Antibody design against an Aurunvirus tail assembly chaperone

Target sequence: MATSKMTRSSVEETAAAEVNNGFDFGEPEVVPVEIATGKFLYLKEPCADDLMAIAAINDDQKLTEIEATLQTICILHSPEVGGKKLSMRDAKRLTARHLKKIGEAMSVLLGSDE

Starting Fv: VH: QVQLQQSGPELVKPGASVKISCKASGYSNIFDKDSWVKQRPGEGPEWIGRIFHLNDSTSSTGKFKDKATLTADKSSNTAYIHLSSLTSEDSAVYFCARKSIFKPTEYWGQGTTLTVSS VL: DIQMTQSPASLSASVGEAVTITCRLSENVDDELAWYQQKQGKSPQLLVYRASDLEEGVPSRFSGSGSGTQFSLKINSLQPEDFGTYYCQHYNANHATFGGGTKLEIK

Computed backbone of the complex, before any changes:
């Protein structure tokens, strides 16, 4: 199959009821990251609220670089239908290789090039 | 793995502004941060600030808040420092450096010499 | 603002000796402390990060230790190429700060 970005709606269509009391900007784009054979974490395109939370995390004068990175990944995680949101406890089990893959996938999702 | 190439030396007059560039080659990681460091002759390095490429947010020390502005251009993989209202105290070598997820400043540019003289 | 005190400011030692450089901080920084070597006219080069992790390619005669507020860099069996200036650095997600430096001269 050709690789492609997919939206949250293609993954969680039945769980995400339409909200009728505001603007509908569509679902955020989602990218899969293979962390082990056949096992994936899905990361979303951040909305403005997500970007502000990420900025606050990285402006915290007490967080280590790793702690800030893991909290950022928890914000970006888009759980599958019926799946759980990535917690810090679970995120702390990510390896350096996983973190590198996650960063690469997010760079592609957000359109960053070298 | 990553190479940082800075723009060439600058000779400027007091009161002027200058913009120093730092182009990265190799694969970029959105979680990386680029830092700028000032070092006057015979002195130790002094951290100016950093830019976070994921959301372009910046942080800098208060000493440099009104002196230095950090920006980046994701399409060219280039970070910039803009220094304004230059005085002789701003004469120094300026380094860019990139911090990865697990390591502090792992990659350094070659430095850009700024000379502010009349 | 974290205050960093690096000592000694300068140090002379002979090839083959061991030396220890210290870095004290006004606040607990867990293990987010690095050591750099800088040769005249060059950019700093990373030696140790996370207090004790040796950077790839750095000789094993270098070792870092400490946690919290006090850290040390030890160089066993000094070599002629170890001459230069050494800096500790605290870093976190937001910012970084360098120590005042230790100039190491080989007798």
């Amino acid at each position: 199959m050709a690789t492609s970005k997919m939206t949250r709606s293609s993954v969680e269509e039945t769980a995400a009821a339409e909200v009728n009391n505001g603007f509908d900007f569509g679902e955020p784009e989602v990218v899969p990251v293979e962390i082990a054979t056949g096992k994936f974490l899905y990361l979303k395109e951040p909305c403005a609220d997500d970007l502000m939370a990420i900025a606050a995390i990285n402006d915290d004068q007490k967080l280590t670089e790793i702690e800030a990175t893991l909290q950022t990944i928890c914000i970006l995680h888009s759980p599958e239908v019926g799946g759980k949101k990535l917690s810090m406890r679970d995120a702390k089990r990510l390896t350096a290789r996983h973190l590198k893959k996650i960063g690469e996938a997010m760079s592609v999702l957000l359109g960053s090039d070298e | 793995q990553v190479q940082l190439q800075q723009s060439g030396p600058e000779l400027v007059k007091p009161g002027a502004s200058v913009k120093i560039s730092c182009k990265a080659s190799g694969y970029s990681n959105i979680f990386d941060k680029d830092s700028w460091v000032k070092q006057r002759p015979g002195e130790g390095p002094e951290w100016i600030g950093r830019i976070f490429h994921l959301n372009d947010s910046t942080s800098s020390t208060g000493k440099f808040k009104d002196k230095a502005t950090l920006t980046a251009d994701k399409s060219s993989n280039t970070a910039y420092i803009h220094l304004s209202s230059l005085t002789s105290e701003d004469s120094a070598v300026y380094f860019c450096a990139r911090k990865s997820i697990f390591k502090p400043t792992e990659y350094w540019g070659q430095g850009t010499t700024l000379t502010v003289s009349s | 603002d974290i205050q960093m005190t690096q000592s000694p400011a300068s140090l002379s030692a002979s090839v083959g000796e061991a030396v220890t450089i210290t870095c004290r901080l006004s606040e607990n920084v867990d293990d987010e402390l690095a050591w750099y070597q800088q040769k005249q006219g060059k950019s700093p080069q990373l030696l140790v990060y996370r207090a004790s992790d040796l950077e790839e390619g750095v000789p094993s005669r270098f070792s870092g230790s400490g946690s919290g507020t006090q850290f040390s860099l030890k160089i066993n069996s000094l070599q002629p190429e170890d001459f230069g200036t050494y800096y500790c650095q605290h870093y976190n997600a937001n910012h970084a700060t360098f120590g005042g430096g230790t100039k190491l001269e080989i007798k």

The starting antibody sits on helical surfaces around target Ile54, Glu65 and Leu99, and on the loop around target Gln61. Numbering is sequential along each chain. Antibody residues are marked VH or VL; unmarked residues belong to the target. All structures, and the effect of every replacement, are inferred from computation rather than measured. Each variant is built on and compared with the template, the best design so far.

Q: VH Phe52 rests against Asn58, and VH Leu54 against Ile54. What do VH F52I and L54I do?

A: The variant ranks far lower, with no reliable pose. Isoleucine branches near the backbone and may fit poorly at either position.

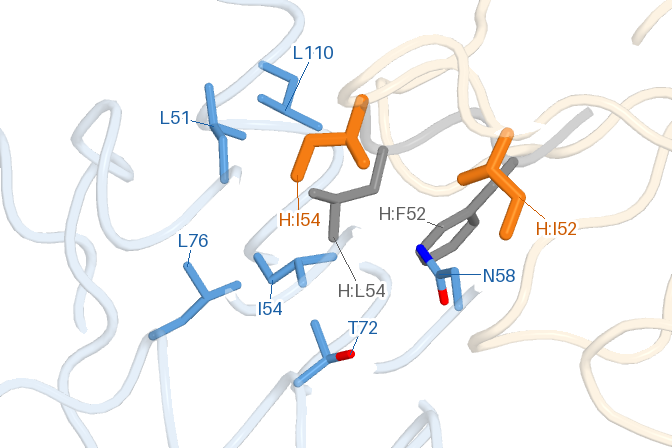
VH F52I and L54I near Ile54 and Asn58, with old side chains gray, new ones orange and target residues blue. Only one of the repeated predictions is pictured each time, with dashes for its possible hydrogen bonds; the text follows the consensus of the predictions, so the two can differ.

Q: VH Phe102 contacts Ile66, Ala96 and Leu99, while VL Asn92 hydrogen-bonds to the Gln61 backbone. How does VH F102L with VL N92S fare?

A: Predicted binding is much weaker, and the pose is uncertain. Both side chains shrink, but their effects cannot be separated.

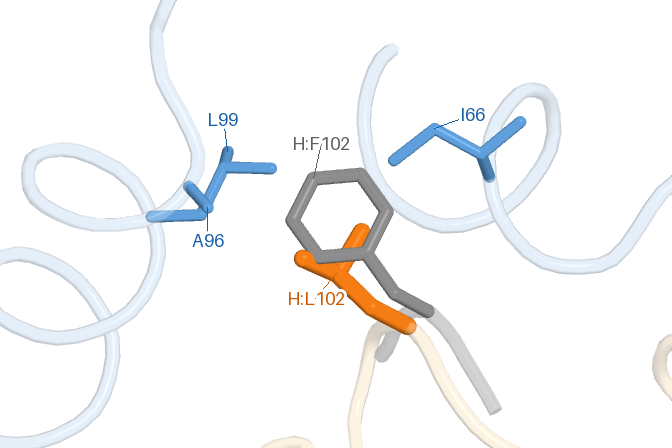
VH F102L beside Ile66, Ala96 and Leu99.

Q: What if VH L54W and VL N92V replace the residues touching Ile54 and the Gln61 backbone?

A: It ranks much lower, with no dependable placement. Tryptophan may be too bulky, and valine's side chain cannot hydrogen-bond.

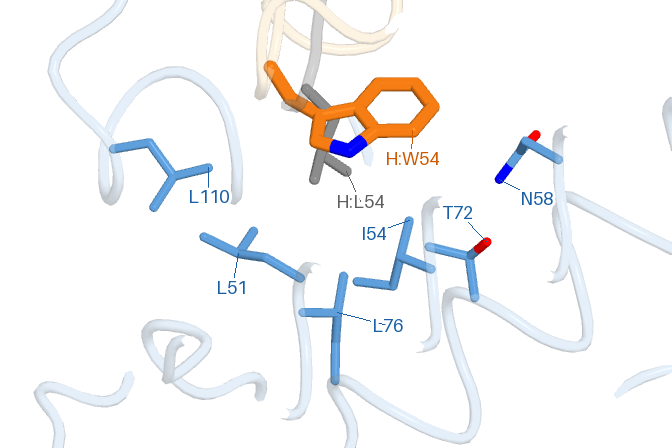
VH L54W near Leu51 and Ile54, superposed on the template's pose.

Q: VH Gly26 grazes Glu114, and VH Phe102 lies against Ile66, Ala96 and Leu99. What follows from VH G26A and F102Y?

A: Predicted binding is weaker. VH Ala26 makes no lasting contact, and VH Tyr102 shifts to Leu99 and Lys100. Its hydroxyl may suit the nonpolar patch poorly.

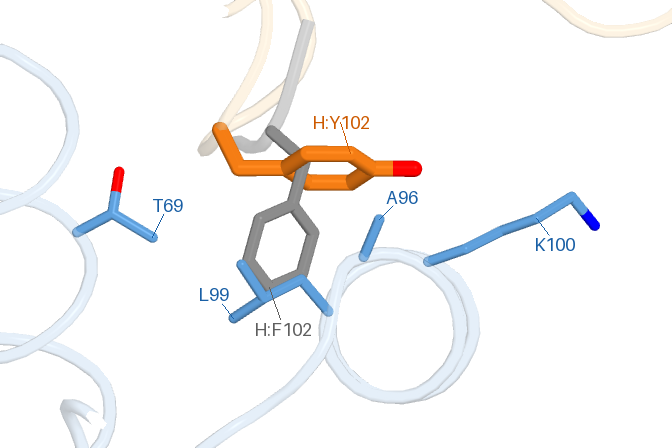
VH F102Y near Leu99 and Lys100, with the old binder superposed on the new pose.

Q: VH Asn29 touches Gly103, and VH Lys103 has no consistent partner. What about VH N29H and K103L?

A: This variant ranks higher and becomes the template. VH His29 meets Ser107 and Ser112, while VH Leu103 lies against Lys100 and Gly103. Leucine plausibly suits the stem of Lys100 better than another positive charge does, though either replacement could be responsible. The pose also shifts, giving VH Phe31 and VH Phe102 new neighbours.

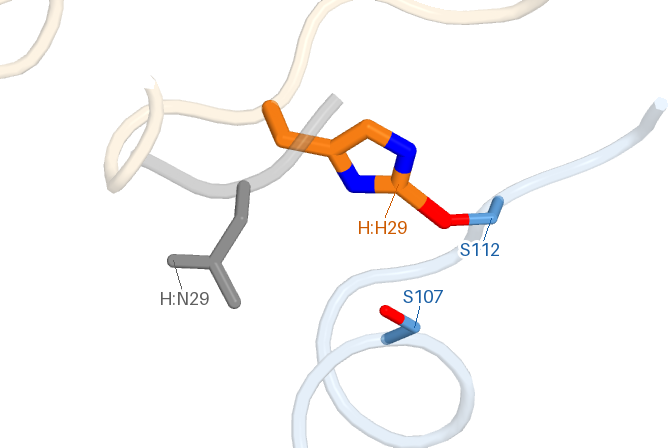
VH N29H near Ser107 and Ser112, with the old binder superposed on the new pose.

Q: VH Phe31 now covers Leu51, Ile54, Met106 and Leu110; VH Phe102 covers Thr72, Ile73, Leu76, Gly103 and Met106. What do VH F31R and F102L do?

A: The ranking falls sharply. Of those partners, VH Arg31 keeps only Leu110, and VH Leu102 keeps Thr72 and Met106. Placing a charge on a hydrophobic patch is a likely cost.

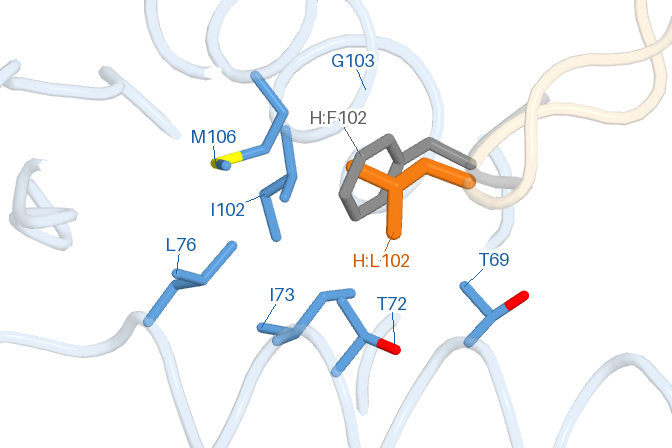
VH F102L among Thr72, Ile73, Leu76 and Met106.

Q: VH Leu54 touches Leu51, Ile54 and Ala55, and VL Asn92 still bonds to the Gln61 backbone. How do VH L54F and VL N92L compare?

A: They rank lower. VH Phe54 loses Ile54, and VL Leu92 gives up the hydrogen bond, merely brushing Thr64. Either loss could matter.

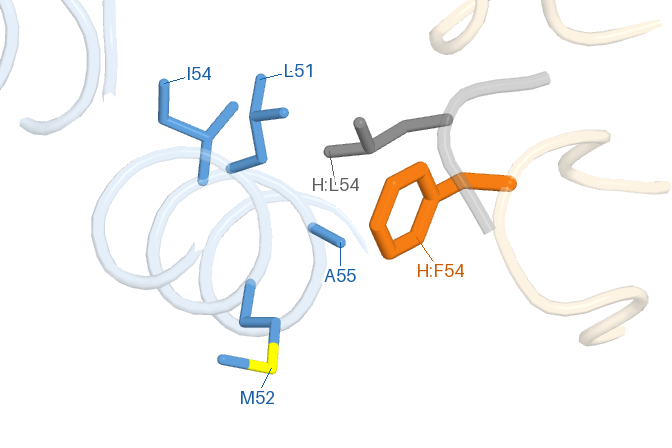
VH L54F beside Leu51, Ile54 and Ala55.

Q: VH Lys99 forms a salt bridge with Glu65, and VH Phe102 sits between Thr72 and Met106. What happens with VH K99Y and F102S?

A: Predicted binding is far weaker, and no convincing pose emerges. Tyrosine lacks the charge, and serine is probably too small and polar to fill the space.

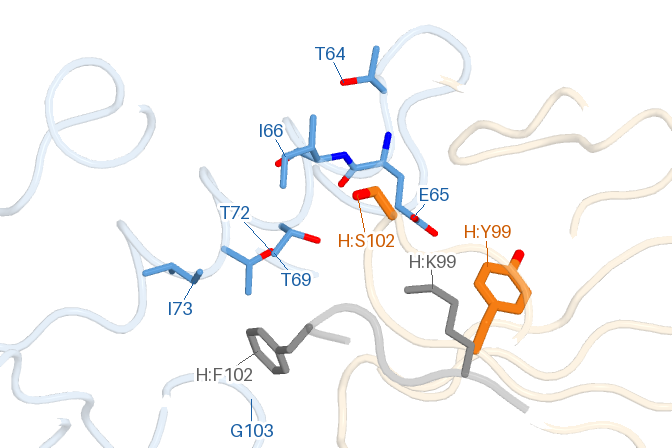
VH K99Y and F102S near Glu65, Thr72 and Ile73, superposed on the template's pose.

Q: VH Ser59 has no regular contact, and VL Ala93 shares a backbone hydrogen bond with Leu63. What comes of VH S59Y and VL A93P?

A: The ranking is essentially unchanged, so the template stays. VH Tyr59 skims Gln61. VL Pro93 packs against Asn58, Leu63, Thr64 and Glu65, perhaps offsetting the hydrogen bonds lost from it and its neighbours.

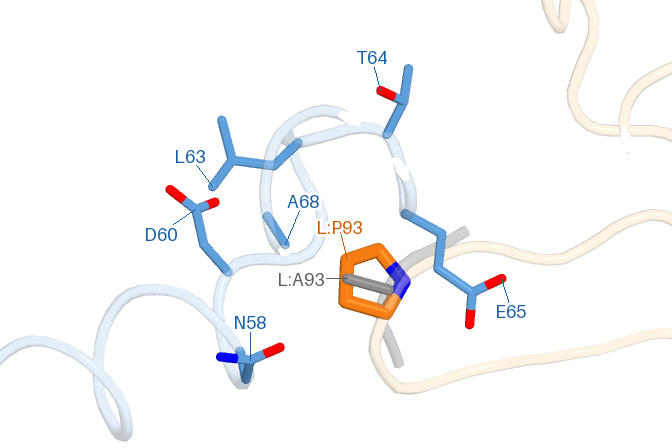
VL A93P among Asn58, Leu63, Thr64 and Glu65.

Q: VH Glu106 stays clear of the target, while VL Ala93 bonds to the Leu63 backbone. What about VH E106D with VL A93V?

A: Predicted binding is stronger, and both carry forward. VL Val93 nestles against Asn58, Asp59 and Asp60, and VL Asn94 gains a hydrogen bond to Asp59. VH Asp106 makes no steady contact, so valine's added packing is the likelier, though unproven, cause.

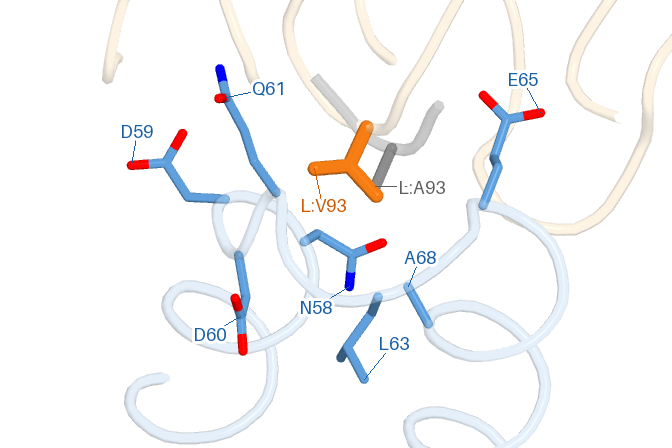
VL A93V beside Asn58, Asp59 and Asp60.

Q: VH His29 hydrogen-bonds to Ser107, and VH Phe102 touches Thr72, Ile73, Leu76, Ile102, Gly103 and Met106. How do VH H29N and F102L fare?

A: They rank about level with the template, which is retained. VH Asn29 moves to Leu110, and VH Leu102 holds Thr72, Gly103 and Met106. Leucine seems tolerable here, which points to VH F31R as the main cost in their earlier pairing.

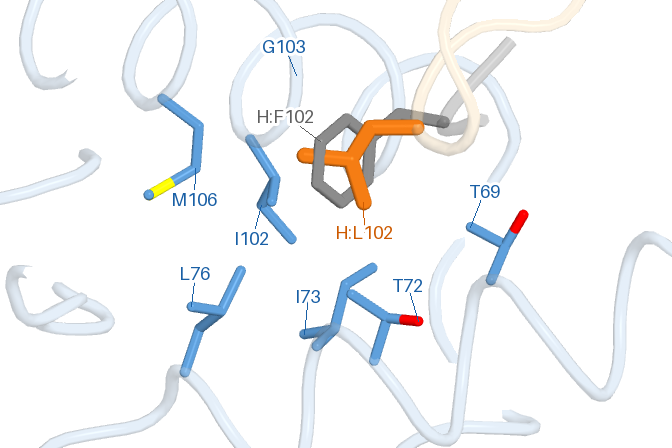
VH F102L near Thr72, Gly103 and Met106.

Q: VH Gly26 lightly touches Glu114, and VH Lys99 pairs with Glu65. What do VH G26N and K99Y do?

A: The variant ranks far lower. VH Asn26 finds no partner, and VH Tyr99 scarcely reaches Glu65. Both variants containing VH K99Y fall steeply, suggesting that the salt bridge matters.

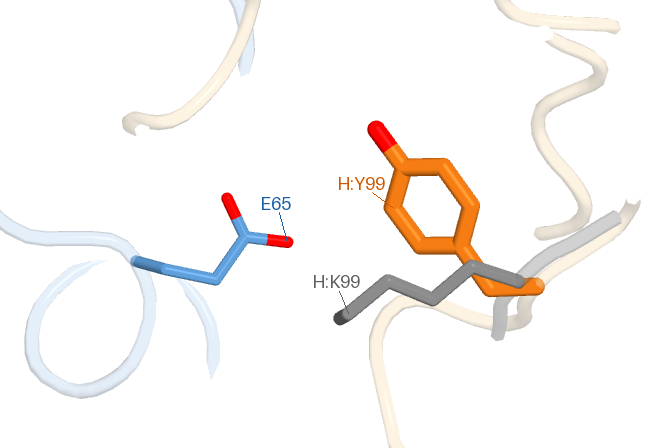
VH K99Y beside Glu65.

Q: VH Arg50 bonds to the Asn58 backbone and forms a salt bridge with Asp59. VL Glu32 touches Thr64 and bonds to the Glu65 backbone. What follows from VH R50K and VL E32R?

A: Predicted binding weakens greatly. VH Lys50 only grazes Asn58 and Asp59, and VL Arg32 keeps Thr64 but loses the hydrogen bond. Positive charge alone seems insufficient on this acidic stretch: lysine lacks arginine's reach, and arginine cannot accept a backbone NH bond as glutamate can.

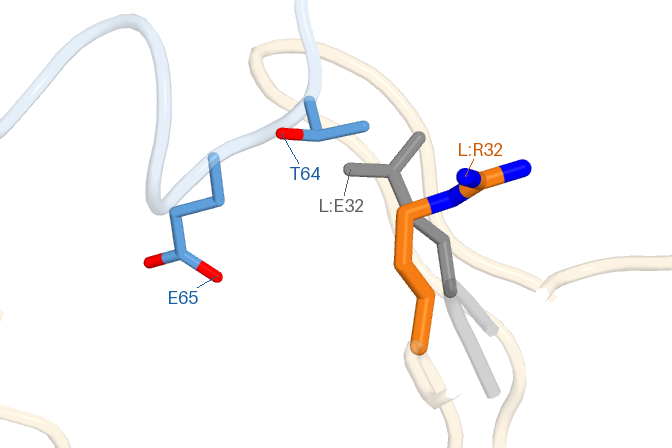
VL E32R beside Thr64 and Glu65.

Q: VH Ser100 and VH Asp106 lack steady contacts, VH Phe102 lies between Thr72 and Met106, and VL Asp30 brushes Thr64. What about VH S100F, F102L and D106E with VL D30G?

A: This combination ranks higher and becomes the template. VH Phe100 lands on Met106 and Ser107, VH Leu102 keeps Thr72 and Met106, and VH His29 extends to Leu110. VH Glu106 and VL Gly30 stay off the target. The added ring plausibly buries more nonpolar surface, but no variant isolates it.

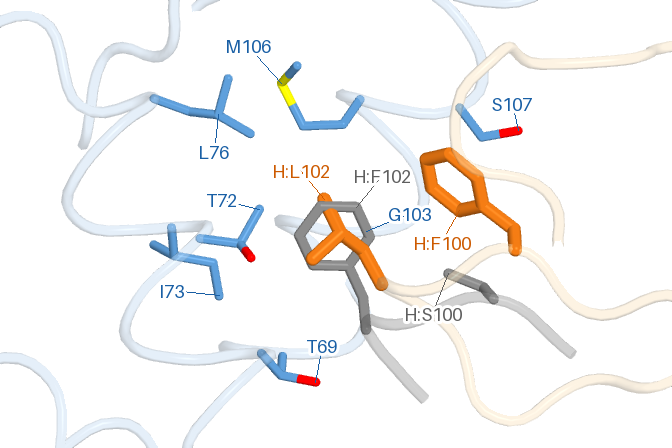
VH S100F and F102L near Thr72, Met106 and Ser107.

Q: VH His29 touches Ser107, Leu110 and Gly111; VH Phe100, Met106 and Ser107; VH Leu102, Thr72 and Met106; VL Asn94, Asp59 and Gln61. How do VH H29N, F100D and L102F with VL N94S compare?

A: Predicted binding is weaker. VH Asp100 loses contact, VH Asn29 loses Gly111, and VL Ser94 bonds to Gln61 rather than Asp59. VH Phe102 reaches Ile73, Ile102, Gly103 and Met106, apparently without making up for these losses.

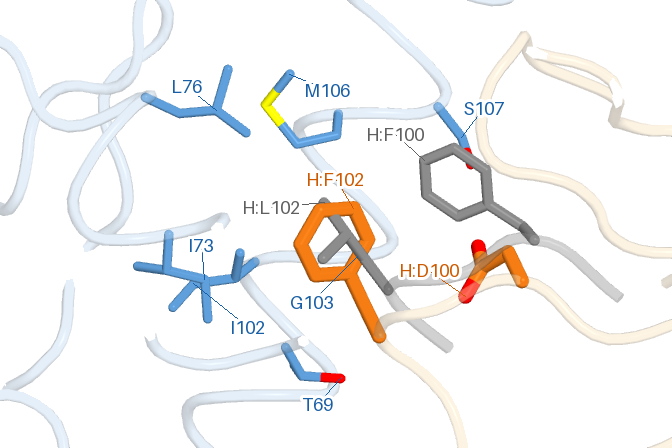
VH F100D and L102F near Ile73, Met106 and Ser107.

Q: VH Leu102 rests on Thr72 and Met106, while VL Asn92 now only skims Gln61, Leu63 and Glu65. What do VH L102I and VL N92D do?

A: The ranking drops steeply. VH Ile102 contacts Ile73, Gly103 and Met106, and VL Asp92 has no stable partner. Repulsion from Glu65 is possible, but the contacts do not explain so large a fall.

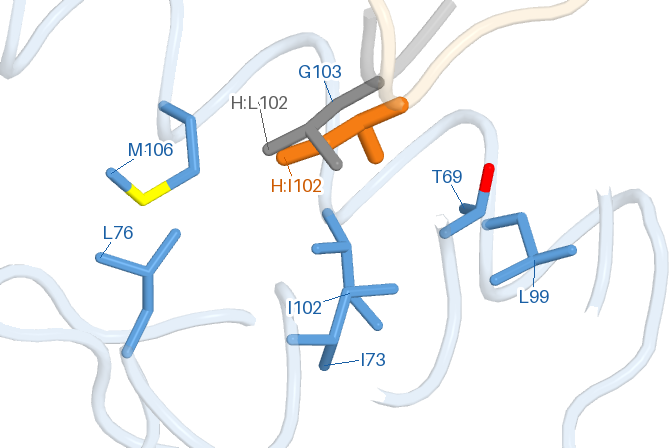
VH L102I among Ile73, Gly103 and Met106.

The best design carries VH N29H, S100F, F102L and K103L with VL D30G and A93V. It ranks far higher than the start, with a confidently predicted interface.

Its sequence: VH: QVQLQQSGPELVKPGASVKISCKASGYSHIFDKDSWVKQRPGEGPEWIGRIFHLNDSTSSTGKFKDKATLTADKSSNTAYIHLSSLTSEDSAVYFCARKFILLPTEYWGQGTTLTVSS VL: DIQMTQSPASLSASVGEAVTITCRLSENVGDELAWYQQKQGKSPQLLVYRASDLEEGVPSRFSGSGSGTQFSLKINSLQPEDFGTYYCQHYNVNHATFGGGTKLEIK

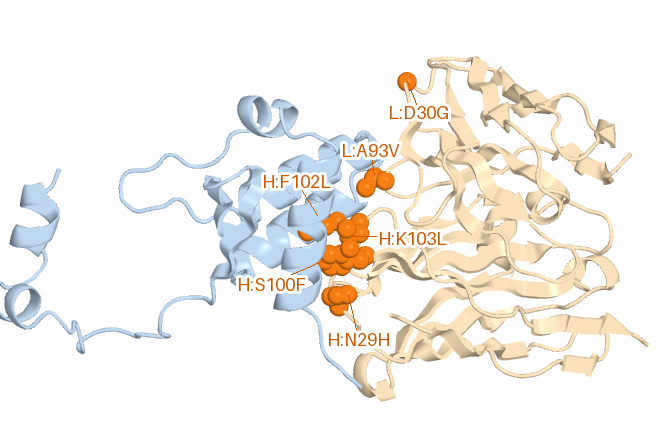
The final complex, with the target pale blue, the binder pale orange and side chains differing from the start as orange spheres.

The predictions favor hydrophobic side chains on this target's helices: VH Phe31 and VH Leu54 around Leu51 and Ile54, VH Phe100 on Met106 and Ser107, leucine or phenylalanine at VH 102 near Met106, and VH Leu103 against Lys100. VH His29 hydrogen-bonds to Ser107, although asparagine may also serve.

Along the acidic stretch, they favor specific polar partners: VH Arg50 for Asp59, VH Lys99 for Glu65, and VL Glu32 for the Glu65 backbone, with compact, nonpolar VL Val93 against Asn58.

They disfavor charge at VH 31 or 100, serine, tyrosine or isoleucine at VH 102, and replacing VH Leu54, VL Asn92 or those polar partners. Because replacements always come in groups, each of these preferences remains an inference.